Biochemist: Our target is SlyA, a bacterial transcriptional regulator.

Its sequence is: MTDHREQLEEFTPYLMNRIAARYNKGVESALKDVGISVAQMRALAALAESGPCSITDLSILTVIKQSTLSRTLDTMENAGLILRTAQGSDSRYRQISLTQTGRAAYDAAWPSMQNMRDTMLASLSEDERENFNSLLLRIFYDIRHHDF

The starting minibinder, 65 residues long, is: SVLEQRLKIVKAIFKSAVKNGIVNEYTEAIKEQFSGPEGEKLKALVRKWAEENGYEELLEIIEES

Folding the sequences together gives this model.
């Protein structure tokens, strides 16, 4: 018996956190020149893929707490990247959507995101990348609504 | 500042559009920025940058704004 317990660096959740942290740091640096933060890019991507939505829906899609997201959206609105439109008289139900600038900024930043993804996965073959992504999607769709 | 962020955004959009040969597709997004708060100030900063780099298509967008 050569190993009596799982090593932390082989523990899947820890690996995922460390990999994501390194990716996010690299993306943060790349996005600086575009003038947007990682949190802002997440919001742009979610709105580009899912269309207009509420802050509640956007919080789920971006995995950003509503309090943090609210401040992020304030900055984005001031920069002309998004619009908030009332859904009746109650401001809590405002719909968030991309402006033309917001979509263009997303498009301009996307190649940097792709380059960073390719750098992160450089040690994997194309087949390994496809399998890895498939496994990630399976896990994600299985647990995204589970209680933890 | 917000103005500094907006300047970076306009620069990034334009450089991406030139690199990919699609400036026409992003003209409205750039003009949208000039119509916002402090639009004339932003336009002046972008004009200076465009003149320094010889970006004639961007100068044309500015003149149409």
């Amino acid at each position: 018996m050569t190993d009596h317990r799982e090593q932390l660096e082989e523990f899947t959740p820890y690996l995922m956190n460390r990999i994501a942290a390194r990716y996010n740091k690299g993306v943060e640096s790349a996005l600086k020149d575009v003038g947007i933060s990682v949190a802002q890019m997440r919001a742009l991507a979610a709105l580009a893929e899912s269309g207009p939505c509420s802050i509640t829906d956007l919080s789920i899609l971006t995995v950003i707490k509503q309090s943090t997201l609210s401040r992020t959206l304030d900055t984005m609105e001031n920069a002309g990247l998004i619009l908030r439109t009332a859904q009746g008289s109650d401001s809590r139900y405002r719909q968030i959507s991309l402006t033309q600038t917001g979509r263009a900024a997303y498009d301009a930043a996307w190649p940097s995101m792709q380059n960073m993804r390719d750098t992160m996965l450089a040690s994997l073959s194309e087949d390994e990348r496809e399998n890895f992504n498939s496994l990630l999607l399976r896990i994600f769709y299985d647990i995204r609504h589970h209680d933890f | 500042s917000v103005l500094e962020q907006r300047l970076k955004i306009v620069k990034a959009i334009f450089k991406s559009a030139v690199k990919n040969g699609i400036v026409n597709e992003y003209t409205e997004a750039i003009k949208e920025q000039f119509s916002g708060p402090e639009g004339e100030k932003l336009k002046a900063l972008v004009r200076k940058w465009a003149e320094e780099n010889g970006y004639e298509e961007l100068l044309e967008i500015i003149e149409e704004s």

Where is the site?

Structural biologist: It spans helices and loops of SlyA, taking in Lys32 to Ile36, Gln40, and parts of the stretches from Thr75 to Leu81 and Thr99 to Ala108. The binder meets it with helices 1 and 2. Every structure and outcome we discuss is computed, and none is measured.

Biochemist: The first design is V2T+E28G. What do those binder residues touch?

Structural biologist: Val2, in helix 1, rests against target Asn78, while Glu28, in helix 2, only grazes target Gln100. The design is superior by the score and becomes the incumbent, the one that further edits build on. Thr2 and Gly28 touch the same partners as before, so the contacts don't explain the gain, and neither edit can take sole credit.

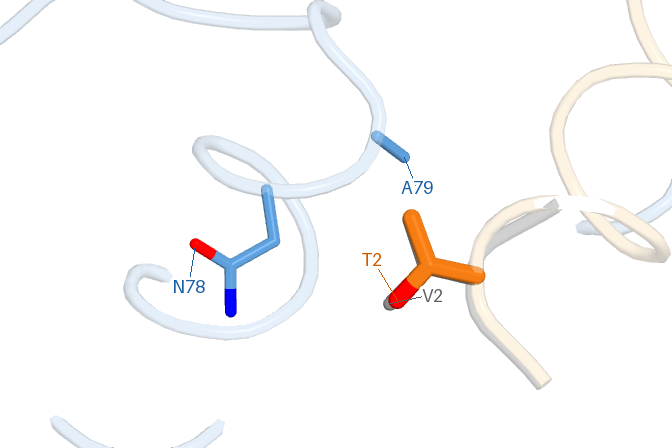
V2T beside target Asn78 and Ala79, with the old side chain gray, the new one orange and target residues blue. In every panel, a dashed line is a polar contact in that particular model; a bond that most other predictions lack is treated as absent in the text.

Biochemist: What about R6H?

Structural biologist: Arg6, in helix 1, lies against target Ala79. The calculation strongly disfavors the edit. His6 keeps that contact and adds a hydrogen bond to the backbone of target Asn78, but binder Ile13 loses touch with target Ala105. The new bond may come at the expense of packing farther along the helix.

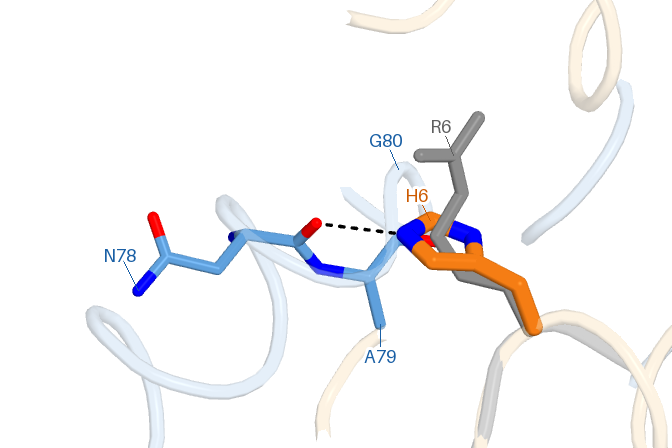
R6H with target Asn78, Ala79 and Gly80.

Biochemist: And K8P, in the same helix?

Structural biologist: Lys8 sits against Gly35 in a target loop. This design is far inferior to the incumbent by the score. Pro8 only skims target Asp33, Val34 and Gly35. Binder Arg6 and Gln33 gain hydrogen bonds, but binder Gln5 loses its bonds to target Gly35 and Gln40. Proline lacks a backbone amide hydrogen and probably distorts the helix.

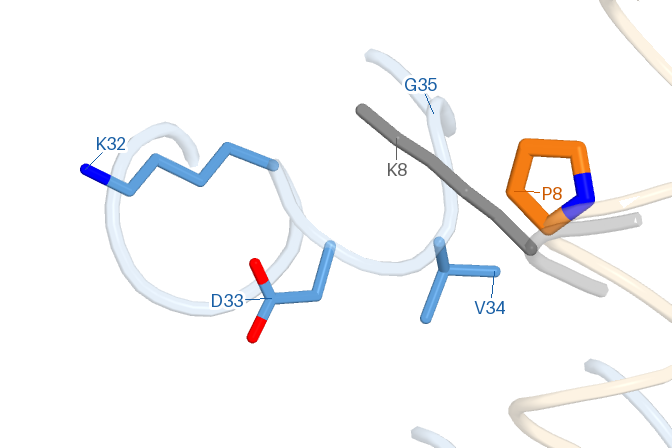
K8P alongside target Lys32, Asp33, Val34 and Gly35.

Biochemist: How does Q5V+G28F fare?

Structural biologist: Gln5, in helix 1, hydrogen-bonds to the target's Gly35 backbone and Gln40, and touches its Ala79. Gly28 scarcely reaches target Gln100. The pair is heavily disfavored by the calculation. Phe28 settles against Gln100, but Val5 makes only glancing contacts, and binder Glu32 loses a hydrogen bond to target Thr99. Valine's short, nonpolar side chain is a plausible cause, though the edits aren't separated.

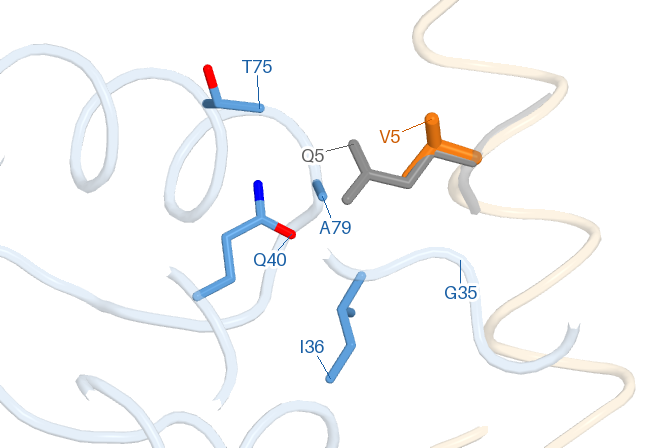
Q5V among target Gly35, Ile36, Gln40, Thr75 and Ala79.

Biochemist: What happens with I22T?

Structural biologist: Ile22, in helix 2, has no lasting contact with SlyA. The calculation favors this design, so I22T joins V2T+E28G in the incumbent. Thr22 doesn't engage the target either, but binder Ile9 regains a contact with target Ile36 that it has in the starting design. The effect may be indirect, perhaps a small adjustment in how the helices sit.

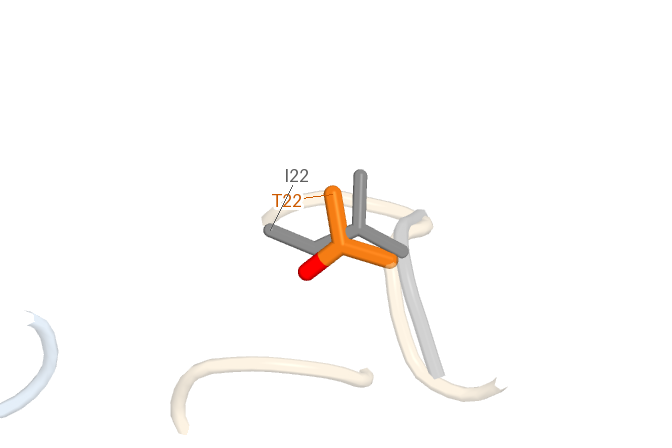
I22T, with no target residue near enough to be drawn.

Biochemist: Where does I9D take us?

Structural biologist: Ile9, in helix 1, nestles against target Ile36 and Leu81. By the score, the design is far inferior. It has no reliable placement on SlyA, so there are no new contacts to describe. Burying a charged carboxylate against those hydrophobic side chains would probably be costly.

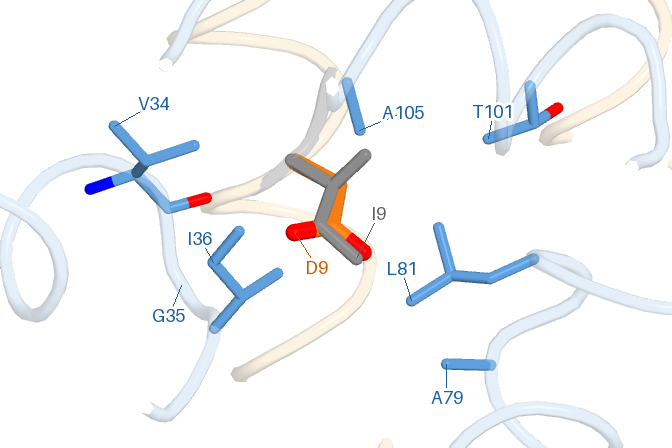
I9D laid onto the incumbent's pose, near target Val34, Ile36, Ala79 and Leu81.

Biochemist: Over in helix 2, what about A29K?

Structural biologist: Ala29 lies against target Gln100, and its backbone hydrogen-bonds to target Thr101. Lysine is strongly disfavored by the calculation, and the binder's position becomes uncertain. A backbone bond requires a close approach, which likely leaves little room for a long side chain.

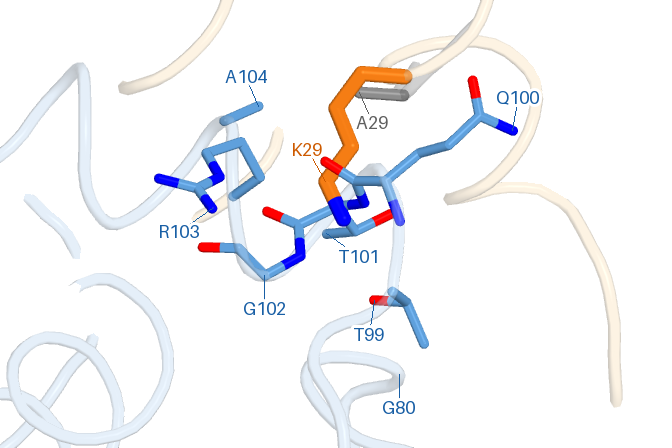
A29K overlaid on the incumbent's pose, near target Thr99, Gln100, Thr101 and Ala104.

Biochemist: How does I13M compare?

Structural biologist: Ile13, in helix 1, covers target Ala104 and Ala105. The methionine design is inferior by the score, by a wide margin. Met13 touches target Thr101 and Ala104 instead, and binder Tyr26 loses both its hydrogen bond and its packing with target Asp107. The longer, flexible chain seems to fit differently and disturb its neighbor.

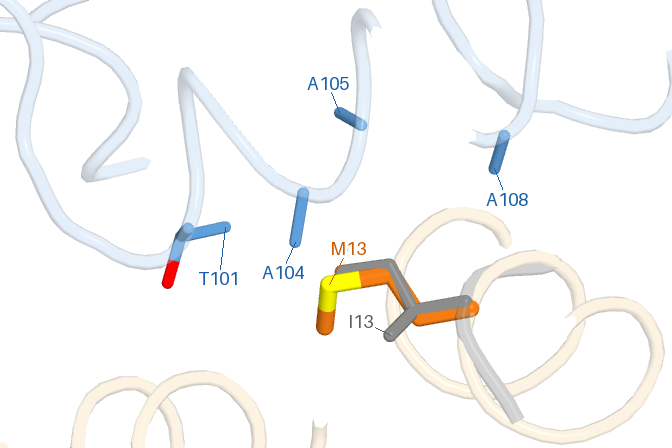
I13M facing target Thr101, Ala104, Ala105 and Ala108.

Biochemist: And Y26L+A29L?

Structural biologist: Tyr26, in helix 2, leans on target Ala104 and Asp107 and hydrogen-bonds to the latter, while Ala29 meets target Gln100 and Thr101. The calculation sharply disfavors the pair. Leu26 loses steady contact with SlyA, and Leu29 touches both old partners but without the backbone bond. New hydrogen bonds form elsewhere, yet binder Ile9, Ile13 and Glu32 each lose a contact. Removing the ring, enlarging residue 29, or both could be responsible.

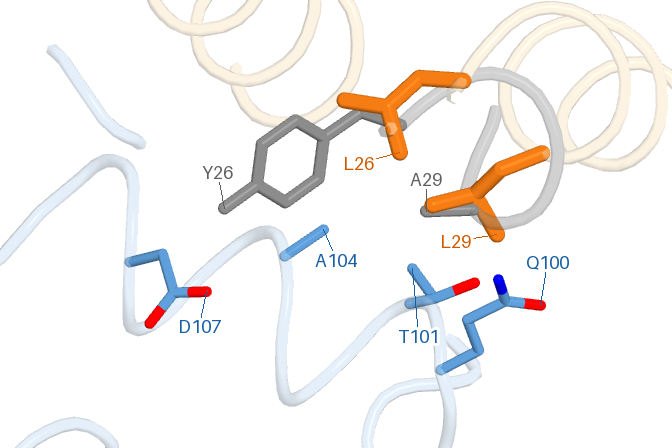
Y26L+A29L with target Gln100, Thr101, Ala104 and Asp107.

Biochemist: What does Q33Y do?

Structural biologist: Gln33, in helix 2, hydrogen-bonds to the target's Ala79 backbone and rests on its Thr101. This design is much inferior by the score, and no dependable arrangement of the complex emerges. A rigid aromatic ring may be too bulky here, and unable to reproduce the amide's bond.

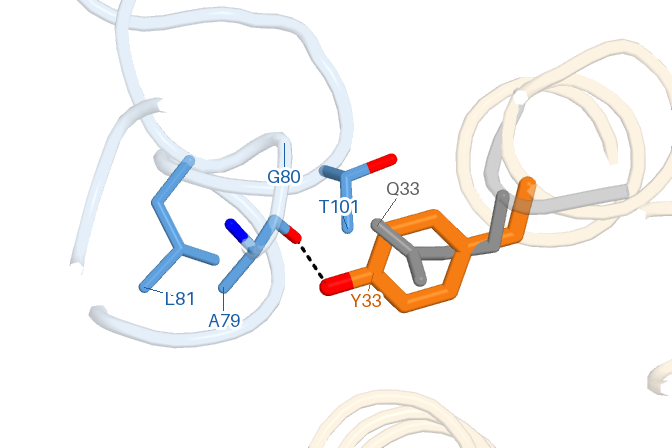
Q33Y laid onto the incumbent's pose, beside target Ala79, Gly80, Leu81 and Thr101.

Biochemist: What about I13H?

Structural biologist: The incumbent still has Ile13 over target Ala104 and Ala105. Histidine is greatly disfavored by the calculation, which cannot place the binder with confidence. A polar ring is presumably a poor match for a patch of methyl groups.

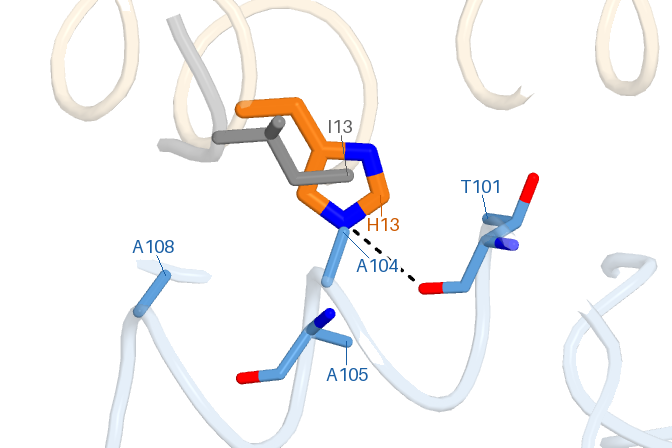
I13H superimposed on the incumbent's pose, facing target Thr101, Ala104, Ala105 and Ala108.

Biochemist: How does Y26F+A29V turn out?

Structural biologist: Again, Tyr26 engages target Ala104 and Asp107, and Ala29 engages target Gln100 and Thr101. By the score the pair is far inferior. Phe26 touches target Ala104, Asp107 and Ala108 but has no hydroxyl for the hydrogen bond, and Val29 moves onto Ala104. The whole binder shifts, gaining some packing along helix 1 while its Thr2 loses contact and its Gln5 loses its hydrogen bonds. Either the missing hydroxyl or valine's bulk might drive this.

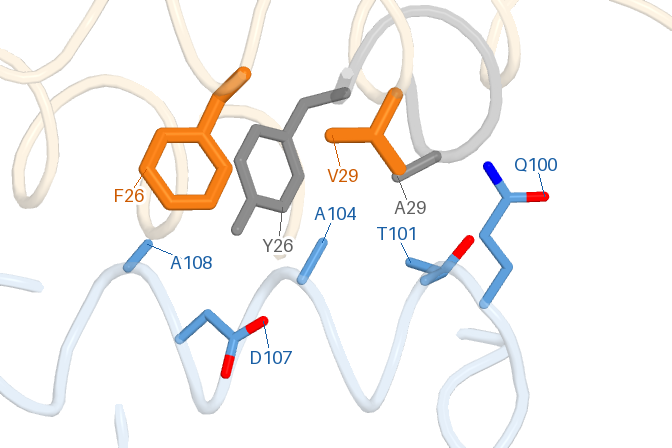
Y26F+A29V with target Gln100, Thr101, Ala104, Asp107 and Ala108.

Biochemist: And Q5M?

Structural biologist: Gln5 bonds to target Gly35 and Gln40 and touches target Ala79. The design is about level with the incumbent by the score, so the edit isn't kept. Met5 gives up the hydrogen bonds and lies against target Thr75 and Ala79. Packing by a long side chain apparently compensates, which valine may be too short to do.

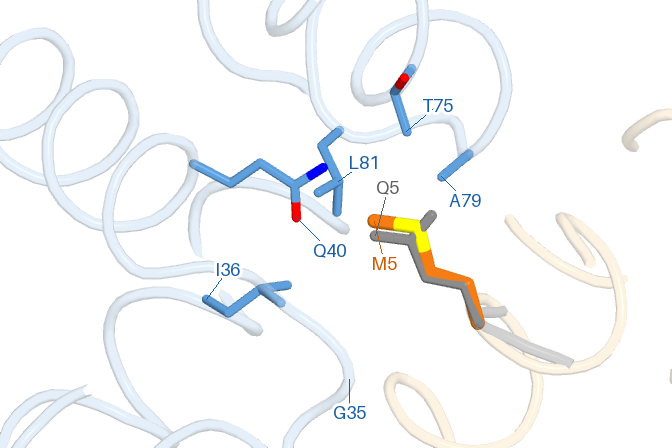
Q5M among target Gly35, Gln40, Thr75 and Ala79.

Biochemist: What comes of K8N+Q33E?

Structural biologist: Lys8 touches target Gly35, while Gln33 bonds to the target's Ala79 backbone and contacts its Thr101. The calculation strongly disfavors the combination and leaves the binder's placement unresolved. Glutamate cannot donate a hydrogen bond to a backbone carbonyl, and asparagine is shorter than lysine and less suited to a helix, so either edit could contribute.

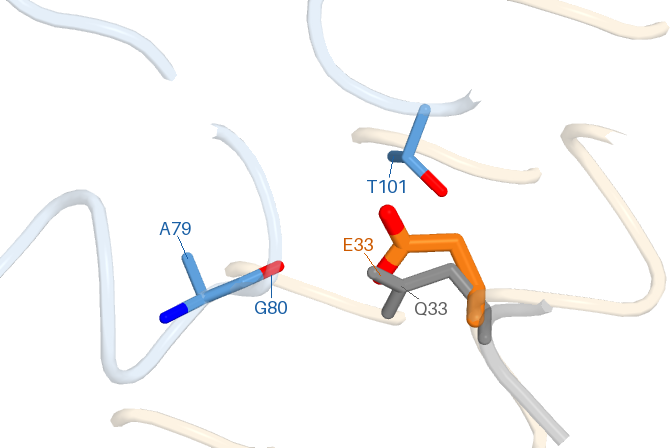
Q33E laid onto the incumbent's pose, beside target Ala79, Gly80 and Thr101.

Biochemist: How about I13V?

Structural biologist: Ile13 spans target Ala104 and Ala105. The calculation shows no clear preference, and the incumbent stays. Val13 retains only Ala104, binder Ile9 slips off target Ile36, and binder Gln33 gains a hydrogen bond to target Thr101. Unlike methionine and histidine, valine shares isoleucine's compact, beta-branched shape, which may be why it is tolerated.

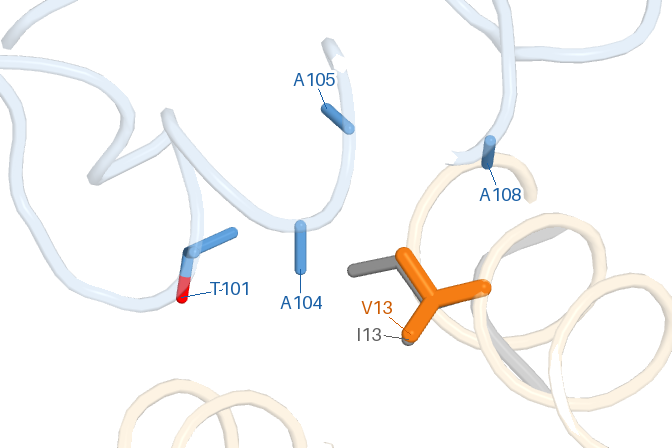
I13V facing target Thr101, Ala104, Ala105 and Ala108.

Biochemist: And T2V+E38L?

Structural biologist: Thr2 rests on target Asn78, and Glu38, in a binder loop, has no persistent target contact. The design is roughly tied by the score, and neither edit is carried forward. Val2 keeps the same partner and Leu38 stays off the interface. Binder Arg6 gains a bond to the target's Asn78 backbone, while binder Ile9 loses target Ile36. Unless the edits offset each other, neither seems to matter much.

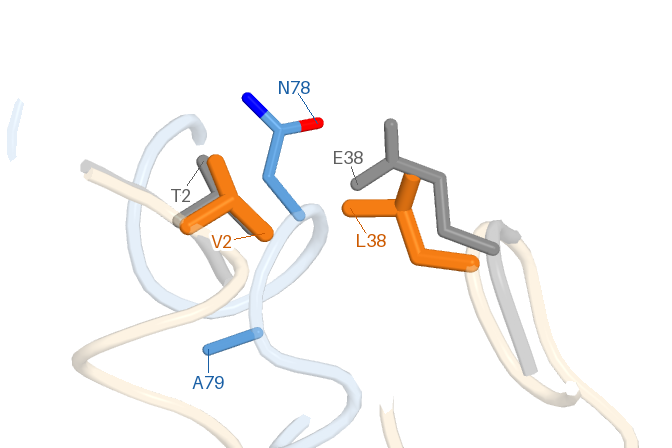
T2V+E38L, with target Asn78 and Ala79.

Biochemist: Which design is best overall?

Structural biologist: The one carrying V2T+I22T+E28G. It is far superior to the start by the score, and its interface is predicted with confidence.

Its sequence is: STLEQRLKIVKAIFKSAVKNGTVNEYTGAIKEQFSGPEGEKLKALVRKWAEENGYEELLEIIEES

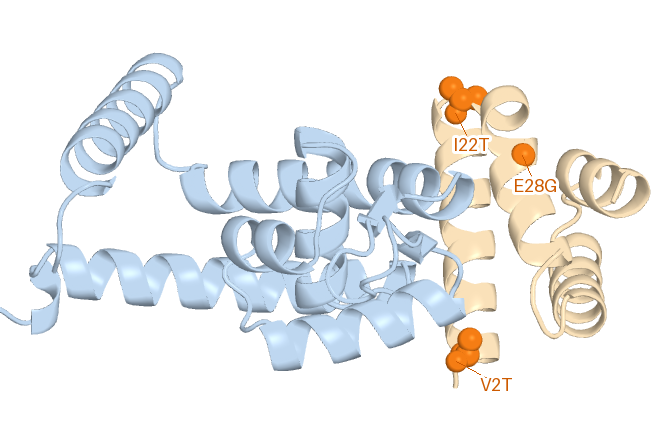
The whole final complex, with SlyA pale blue, the binder pale orange and the side chains that differ from the start as orange spheres.

Biochemist: So what does SlyA want from a binder?

Structural biologist: The predictions favor preserving the central contacts, since the gains come from edits at the edge of the interface or away from it. On helix 1, they favor a hydrophobic residue 9 against target Ile36 and Leu81, and isoleucine or valine at 13 over target Ala104. Position 5 appears to need reach, whether from glutamine or methionine, and Lys8 is best left beside target Gly35.

On helix 2, they favor Tyr26 bonding to target Asp107, a small Ala29 close to target Gln100 and Thr101, and the Gln33 amide at the target's Ala79 backbone. Binder Glu32 adds hydrogen bonds along target Thr99 to Thr101, though no edit tests it, and the evidence for Tyr26 comes only from paired edits.

They argue against proline at 8, aspartate at 9, histidine at 6 or 13, methionine at 13, and extra bulk at 29 or 33.